Client: What chemical problem does this site pose? The target is an excisionase-family DNA-binding domain from Mycolicibacterium, and the binder is an antibody Fv.

Target: MSQDRVRLDAVGDMLTTAQAAKLLGVSQNSIRRYARDGLIPAHKVGKRLLRFRRDDLIRLISKSDKSA

Starting Fv: VH: EVQLLESGGGLVQPGGSLRLSCAASGFTVDDYDMSWVRQAPGKGLEWVSSITMNEDDTYYADSVKGRFTISRDNSKNTLYLQMNSLRAEDTAVYYCARHAFPLPNEPPEDDVWGQGTTVTVSS VL: QAVLTQPASLSASPGASASLTCTLRSGINVGFKAIYWYQQKPGSPPQYLLRYSSDSTKQQGSGVPSRFSGSKDASANAGILLISGLQSEDEADYYCMISHDTSDVFGGGTKLTVL

Backbone model:
């Protein structure tokens, strides 16, 4: 079933790309771009899954509302 | 050793079609964002298309949208670019490239480029 | 307006330093972008050099000498590739790249000549 949407197996909240996008009100592509740009740390789970700490995402919201 | 090897280039008439392949070794193509970048003779680098490792989302330069399709086949560890409705301005060397995310708990990884394959579109 | 602008050419002497600029179009803030740098010698594919977001989020390509480094000039809205201790083999074309919107965008490239 939809067990690939959320994996919280470490200390603190770890969000999927979809959950991160929903939290920030942006597209999933934007979340991936922020990770490639080094604006938020990305954490790899297994081979293909990315996770993001909630605190890192909230920190990004407080810093910027710009698309760039 | 990580390597990318493009093939499938050649001479084609305008309006024709061609499929490029990029065989990967030393890594699994499905685990990375992958892209095609082209270079016209005597010109700079131009991004063509990308496919993401998660979700398999695809993106295209405006100049190729609706004509080109990026895809990959994990059983063959190969990235593809299907090029339809080719035009003279598509003449270029086509490179495939692997991109890596900054991952704090992983060893740092390079972007990697293939050697290129030449596409010539001429009447 | 081009998204990324690089000077077409730059010359410098062996042993000196070269500072290669990659200026972002107005409306794109260099402070929020990772700047990727590639070297290309004639007849060869591009080679990855490094990426730079900040001093804490940067990565040197494997086997790339430490005399290559990245930085940013916020007042010029530019990424910078610094090559110190120039050697003759550094003569090449240099491209910058950013991911912007749904695209990757390359600069026009700078031909570095080592005299």
């Amino acid at each position: 079933m939809s067990q690939d949407r959320v994996r919280l197996d470490a200390v603190g909240d770890m969000l999927t790309t979809a959950q991160a996008a929903k939290l920030l009100g942006v597209s999933q592509n934007s979340i991936r771009r922020y990770a490639r740009d080094g604006l938020i740390p990305a954490h790899k789970v297994g081979k293909r899954l990315l996770r993001f700490r909630r605190d890192d995402l909230i920190r990004l919201i407080s810093k910027s509302d710009k698309s760039a | 050793e990580v390597q990318l090897l493009e093939s499938g280039g050649g001479l084609v008439q305008p309006g024709g079609s061609l499929r490029l392949s990029c065989a990967a070794s030393g890594f699994t193509v499905d685990d990375y964002d992958m892209s095609w970048v082209r270079q016209a003779p005597g010109k700079g680098l131009e991004w063509v298309s990308s496919i993401t490792m998660n979700e398999d989302d695809t993106y295209y330069a405006d100049s190729v949208k609706g004509r080109f399709t990026i895809s990959r086949d994990n059983s063959k560890n190969t990235l593809y670019l299907q090029m339809n409705s080719l035009r003279a301005e598509d003449t270029a060397v086509y490179y495939c490239a692997r991109h890596a995310f900054p991952l704090p708990n992983e060893p740092p990884e390079d972007d990697v480029w293939g050697q290129g394959t030449t596409v010539t579109v001429s009447s | 307006q081009a998204v990324l602008t690089q000077p077409a050419s730059l010359s410098a002497s062996p042993g000196a330093s070269a500072s290669l600029t990659c200026t972002l179009r107005s409306g794109i803030n260099v402070g929020f972008k990772a700047i990727y740098w590639y070297q290309q010698k004639p007849g060869s594919p591009p080679q990855y050099l490094l990426r730079y977001s900040s001093d804490s989020t940067k990565q040197q390509g494997s086997g790339v000498p430490s005399r290559f480094s990245g930085s940013k000039d916020a007042s010029a809205n530019a990424g910078i590739l610094l090559i110190s201790g120039l050697q003759s083999e550094d003569e090449a074309d240099y491209y910058c790249m950013i991911s912007h919107d749904t695209s990757d965008v390359f600069g026009g490239g700078t031909k570095l000549t080592v005299l």

Consultant: The surface mixes arginines and lysines with an aspartate and exposed nonpolar groups, so a binder must compensate for the water it strips from charges of both signs. Every structure here is a computed model of the complex, and every outcome is a prediction drawn from such models. Numbering runs sequentially along each chain. Binder residues carry VH or VL, and unprefixed residues are the target's. Each design is compared with the incumbent, the best so far.

Client: Is the predicted effect of VL T102→D on affinity positive, negative, or null?

Consultant: Null, so the starting design stays. In CDR-L3, threonine only grazes N29, whereas aspartate hydrogen-bonds to it. However, neighboring VL D101 loses its backbone hydrogen bonds to N29 and R33, so gain and loss may cancel.

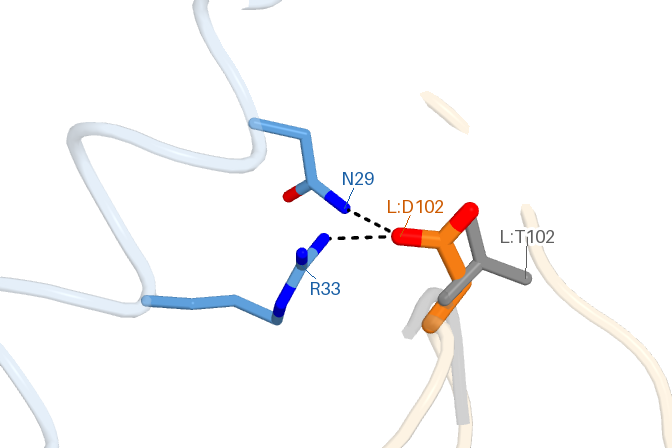
VL T102→D near N29 and R33, with the old side chain gray, the new one orange and target residues blue. Only one of the repeated predictions is pictured each time, with dashes for its possible hydrogen bonds; the text counts only contacts that most of the models share.

Client: Is the VL S99→R design expected to be a poorer binder than the incumbent?

Consultant: Yes, poorer in the prediction. This CDR-L3 serine lies at the edge of contact with R33, R36 and D37. The arginine design has no reliable placement, but a long cation beside two target arginines plausibly brings crowding and repulsion.

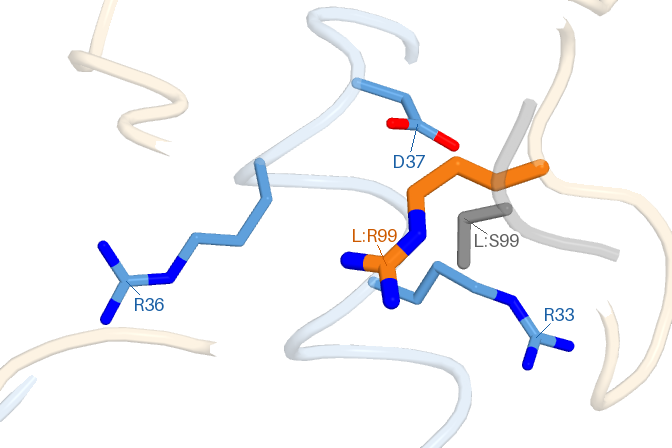
VL S99→R beside target R33, R36 and D37.

Client: After VL S53→L, how well does the Fv bind?

Consultant: Probably better, by prediction, and this becomes the incumbent. The CDR-L2 serine hydrogen-bonds to the backbone of D37; leucine instead rests against G38 and L39. VL Y36 gains a hydrogen bond to the R36 backbone, VL T57 reaches G38 and VL F32 reaches S67. Broader packing seems to outweigh losing both the serine's bond and the salt bridge from VL K33 to D37.

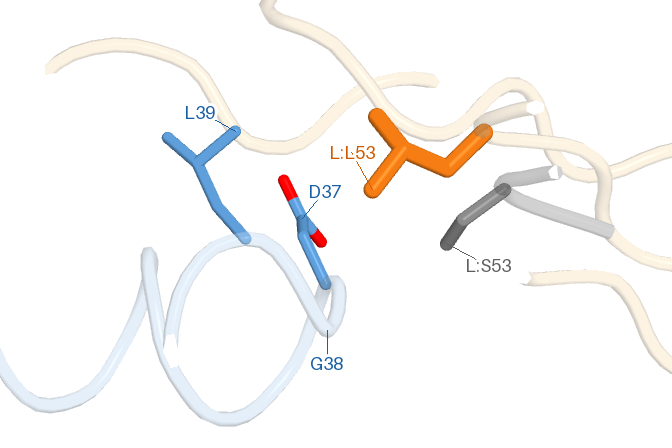
VL S53→L with target D37, G38 and L39.

Client: Would VH F101→H make a stronger or a weaker candidate?

Consultant: Much weaker, the modelling suggests. The CDR-H3 phenylalanine lies against A35, R36, A42 and L50. Histidine yields no trustworthy arrangement, so I can only infer that its polar ring suits this largely nonpolar patch badly.

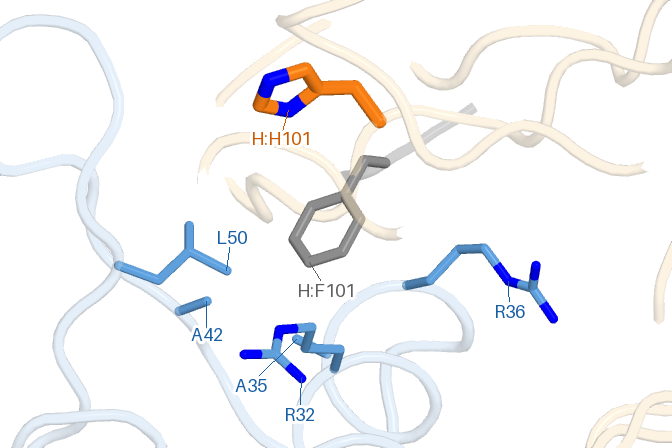
VH F101→H among target R32, A35, R36, A42 and L50.

Client: Does VH H99→K hurt or help binding?

Consultant: Neither, as computed, so histidine stays. It touches and hydrogen-bonds to R36 from CDR-H3. Lysine keeps the packing but sets a positive charge beside that arginine, and three CDR-L3 hydrogen bonds to R33 disappear. The contacts don't explain why this is tolerated.

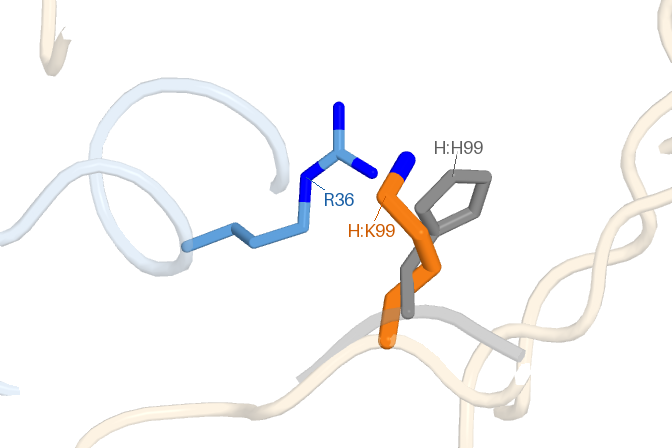
VH H99→K next to target R36.

Client: Is VL A34→K predicted to strengthen or weaken binding?

Consultant: Predicted to weaken it greatly. This CDR-L1 alanine sits directly against D37. Lysine might look like a natural partner for that acid, but the design has no dependable bound structure. There may be room for little more than a methyl group.

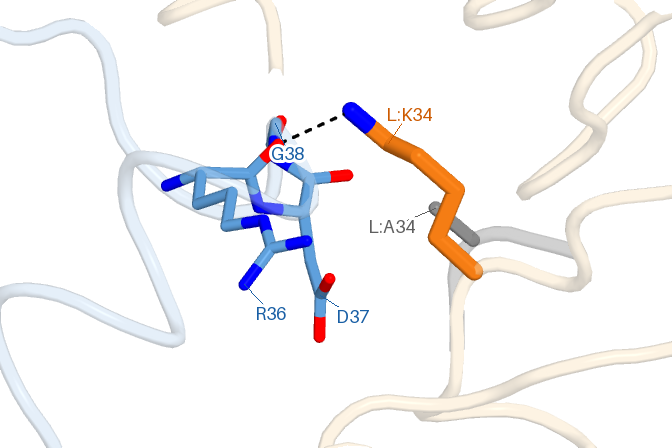
VL A34→K beside target R36, D37 and G38.

Client: With VL L53 now present, is the effect of VL T102→D positive, negative, or null?

Consultant: Positive for predicted affinity, and it is carried forward. Aspartate keeps the threonine's backbone hydrogen bond to R33 and adds a bond to N29, although VH Y59 loses its bond to N29 and VL D101 its backbone bonds to both. An acid plausibly suits these basic surroundings, but its neutral result in the starting design suggests that the benefit depends on the rest of the interface.

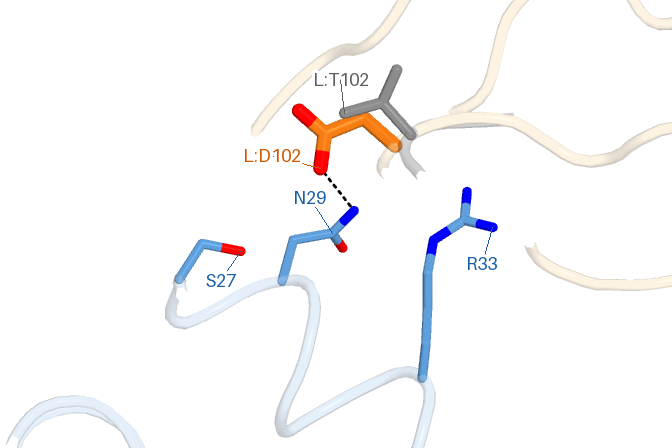
VL T102→D with target S27, N29 and R33.

Client: Is VH D31→Y/VL L53→I a poorer binder than the incumbent?

Consultant: Yes, it is modelled as poorer. In CDR-H1, aspartate hardly reaches K47, while tyrosine hydrogen-bonds to it and lies along K47 and R48. Isoleucine touches G38 as well as the leucine's current partner, L39. Yet VL Y36 loses its bond to the R36 backbone, VL T57 leaves G38 and VH L103 leaves A42. Local gains may cost contacts elsewhere, though neither substitution can be blamed alone.

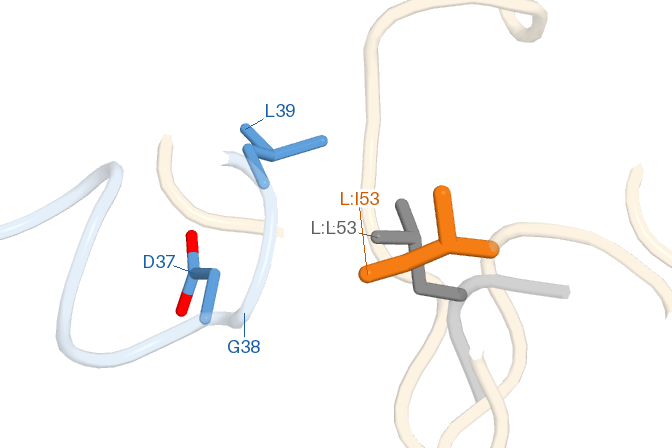
VL L53→I near target D37, G38 and L39.

Client: How well does the Fv bind after VH M53→F?

Consultant: Probably about as well as before, on these predictions, so methionine remains. From CDR-H2 it contacts L50. Phenylalanine adds R32, K44 and a backbone hydrogen bond to R48, while VH N54 gains a bond to R32. These extra contacts bring no evident advantage.

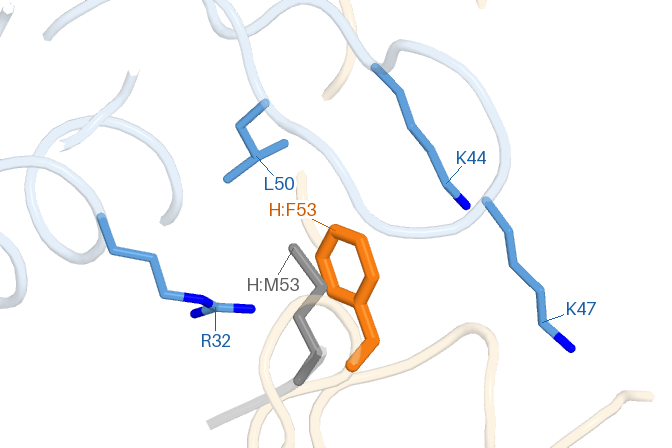
VH M53→F among target R32, K44, K47 and L50.

Client: Would VL S99→K be a stronger or a weaker candidate?

Consultant: Far weaker, it seems from the modelling. In this incumbent, serine nestles against R33 and hydrogen-bonds to it. Lysine, like arginine before it, gives no credible pose, supporting the inference that long positive side chains fit poorly here.

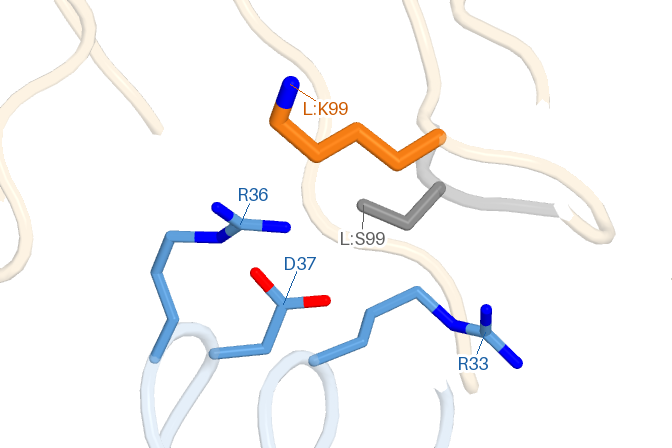
VL S99→K alongside target R33, R36 and D37.

Client: Tell me whether VH F101→L hurts or helps.

Consultant: It helps predicted binding and joins the incumbent. Of the ring's contacts with A35, R36, A42 and L50, leucine retains only A35. Meanwhile VH M53 gains a backbone hydrogen bond to R48, although R48 also nears the positive VH R72. Given the histidine result, a smaller side chain may let the loops settle, provided it stays nonpolar.

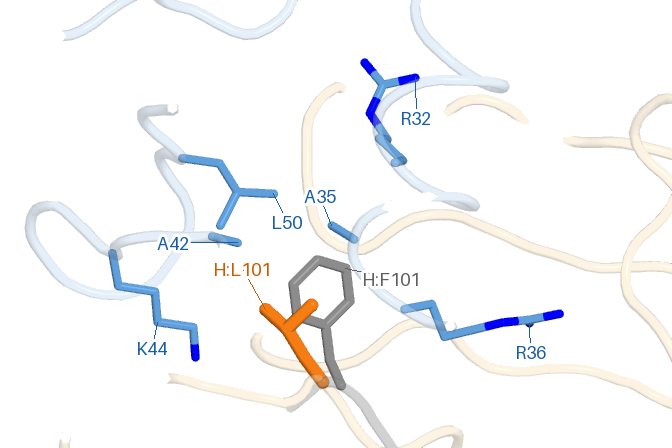
VH F101→L amid target R32, A35, R36, A42, K44 and L50.

Client: Is VH H99→W/VL L53→F predicted to strengthen or weaken binding?

Consultant: Predicted to weaken it. Tryptophan still leans on R36 but lacks the histidine's hydrogen bond. Phenylalanine meets L39 as leucine does, and VL F32 loses L60. Lysine at VH 99 gives up the same bond without penalty, so added bulk may matter more, though at which position is unresolved.

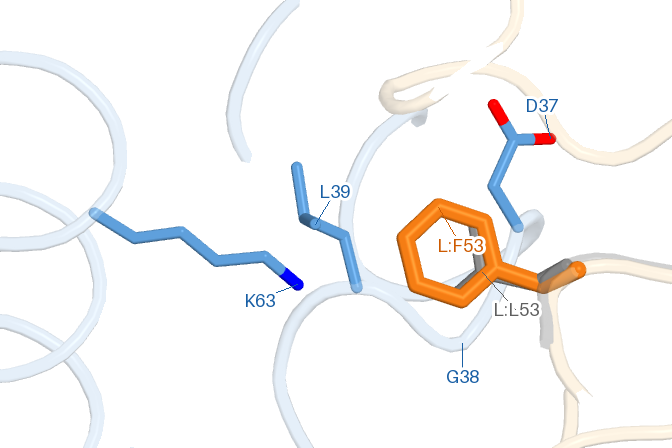
VL L53→F with target D37, G38, L39 and K63.

Client: Is the effect of VL F32→G on affinity positive, negative, or null?

Consultant: Negative, as computed. This CDR-L1 ring spreads across L60, K63, S64 and S67 on a helical stretch of the target. Glycine merely brushes L39. Removing the side chain probably uncovers that surface and may also loosen the loop.

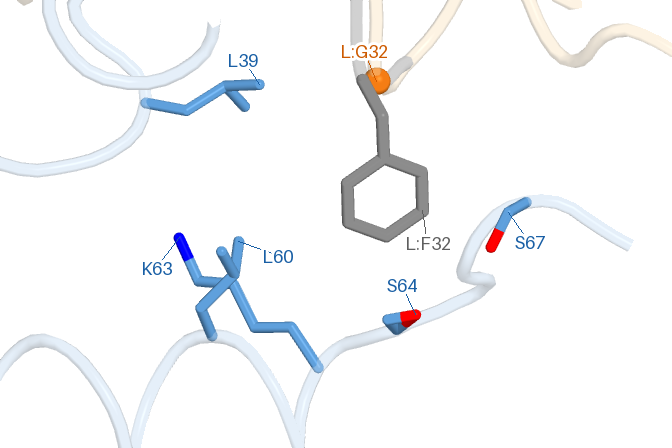
VL F32→G near target L39, L60, K63, S64 and S67.

Client: Is VH N54→E/VH P104→F a poorer binder than the incumbent?

Consultant: No, it is predicted to be better, and both substitutions are kept. In CDR-H2, asparagine hydrogen-bonds to the R48 backbone. The longer glutamate forms a salt bridge with R32, lies against R32 and L50, and hydrogen-bonds to T17 and the L50 backbone.

In CDR-H3, proline only skims P41, A42 and H43. Phenylalanine covers P41 and H43 and makes a main-chain hydrogen bond with A42, perhaps because it has the amide hydrogen that proline lacks. Either substitution, or both, could supply the gain.

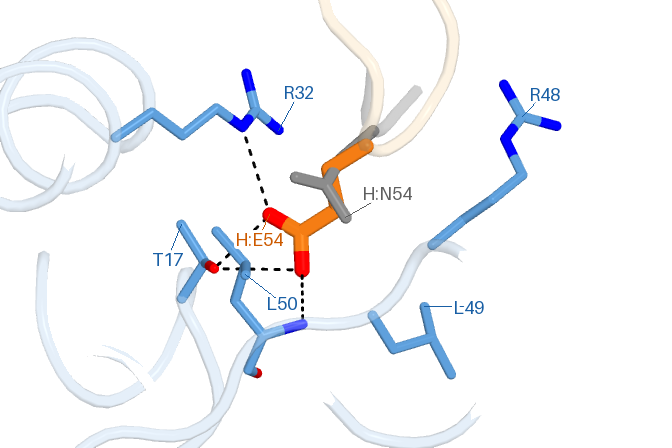
VH N54→E among target T17, R32, R48, L49 and L50.

Client: After VL A34→Y, how well does it bind?

Consultant: Probably far less well, the model suggests. Tyrosine extends the alanine's D37 contact to G38, but the Fv shifts on the target. VH T52 leaves R32, VH M53 leaves K44, and VH H99 loses its bond to R36. As with lysine, the likely trouble is bulk in a tight space.

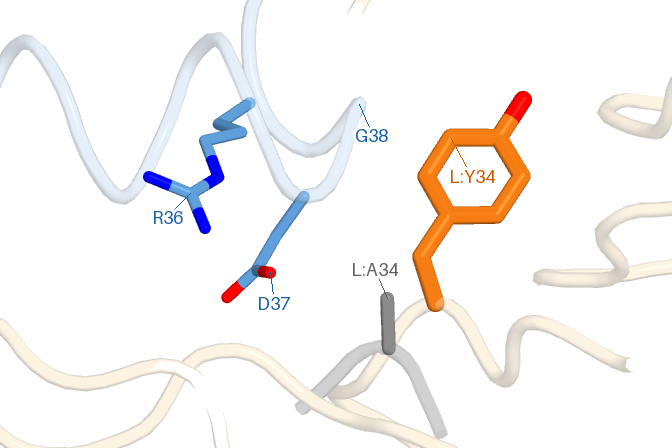
VL A34→Y next to target R36, D37 and G38.

Client: Would VH F104→Q give a stronger or a weaker candidate?

Consultant: Neither; predicted binding seems equivalent, and phenylalanine stays. Glutamine preserves the packing against P41 and H43 and the main-chain bond with A42, while VH L103 picks up H43. An aromatic ring appears unnecessary here.

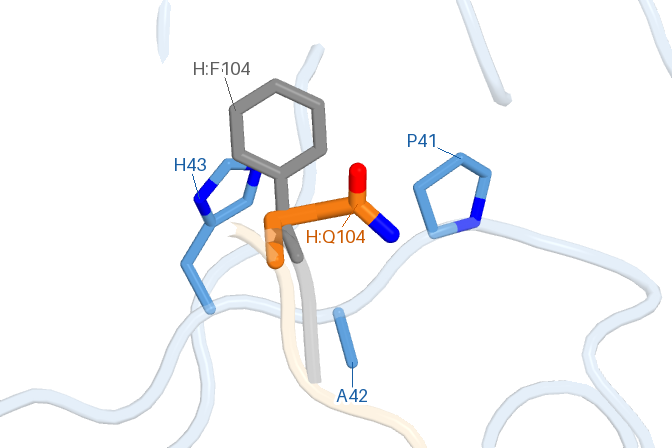
VH F104→Q beside target P41, A42 and H43.

Client: Does VH T52→W/VH F104→T hurt or help?

Consultant: It hurts predicted binding. At VH 52 in CDR-H2, threonine touches R32; tryptophan adds R33 and a hydrogen bond to N29. At VH 104, threonine keeps the phenylalanine's contacts and adds hydrogen bonds to A42 and H43. But VH E54 loses packing with R32, VH H99 its bond to R36, and VL L53 its contact with G38. The large indole may displace its neighbors, although the pair leaves that unproven.

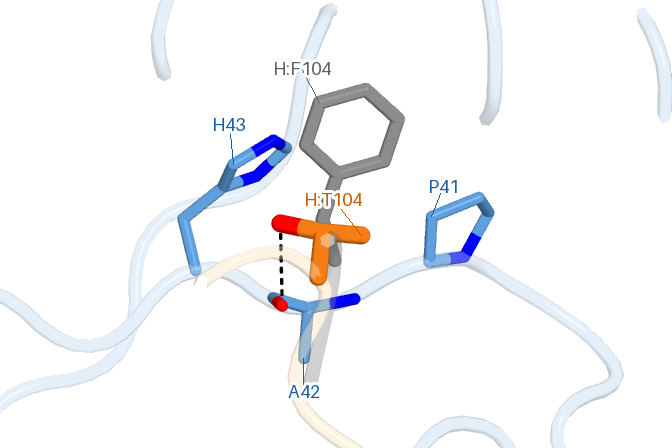
VH F104→T with target P41, A42 and H43.

Client: Is VL F32→L predicted to strengthen or weaken binding?

Consultant: Neither; predicted binding stays about the same, and the incumbent stands. Leucine trades the ring's contacts with L60, K63, S64 and S67 for glancing ones with L39 and S64. Lost helix packing alone therefore cannot explain the glycine result; loop flexibility remains a possible cause.

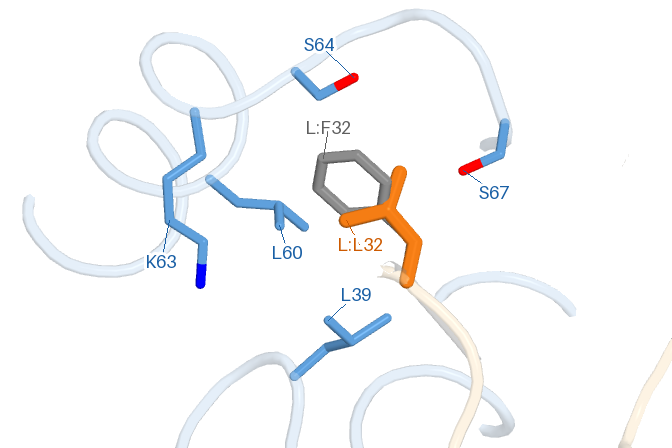
VL F32→L alongside target L39, L60, K63, S64 and S67.

Client: Which design ranks best overall?

Consultant: The one combining VH N54→E/F101→L/P104→F with VL S53→L/T102→D. It is predicted to bind far better than the start, with a confidently modelled interface.

Its sequence: VH: EVQLLESGGGLVQPGGSLRLSCAASGFTVDDYDMSWVRQAPGKGLEWVSSITMEEDDTYYADSVKGRFTISRDNSKNTLYLQMNSLRAEDTAVYYCARHALPLFNEPPEDDVWGQGTTVTVSS VL: QAVLTQPASLSASPGASASLTCTLRSGINVGFKAIYWYQQKPGSPPQYLLRYLSDSTKQQGSGVPSRFSGSKDASANAGILLISGLQSEDEADYYCMISHDDSDVFGGGTKLTVL

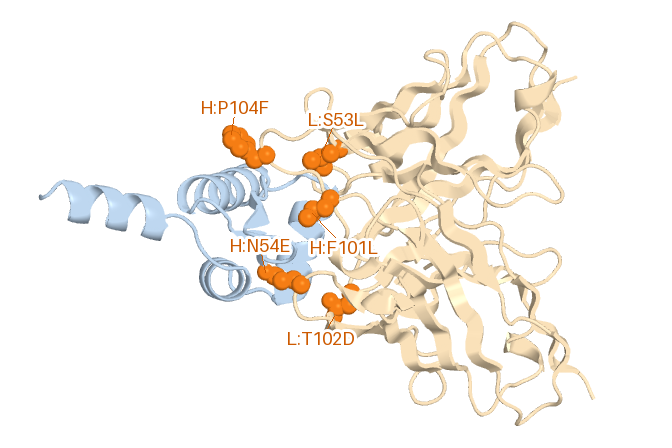
The whole final complex, with the target pale blue, the binder pale orange and side chains that differ from the start as orange spheres.

Client: So what does this target want from a binder?

Consultant: The predictions favor acids facing its arginines: VH E54 and VH D57 at R32, VH D56 at R48, and VL D104 at R33 and R36, with VL D102 hydrogen-bonding to N29. They favor moderately sized nonpolar side chains on the uncharged patches, namely leucine at VL 53 against G38 and L39, and at VH 101 against A35. VH 104 pairs with the A42 backbone as either phenylalanine or glutamine, and VL 32 accepts phenylalanine or leucine.

They also favor keeping VL A34 small against D37 and VL S99 small and polar beside R33. They disfavor bulk at VL 34, long cations at VL 99, histidine at VH 101 and glycine at VL 32. Extra contacts at a substituted residue are not enough by themselves, especially when contacts elsewhere in the interface are lost.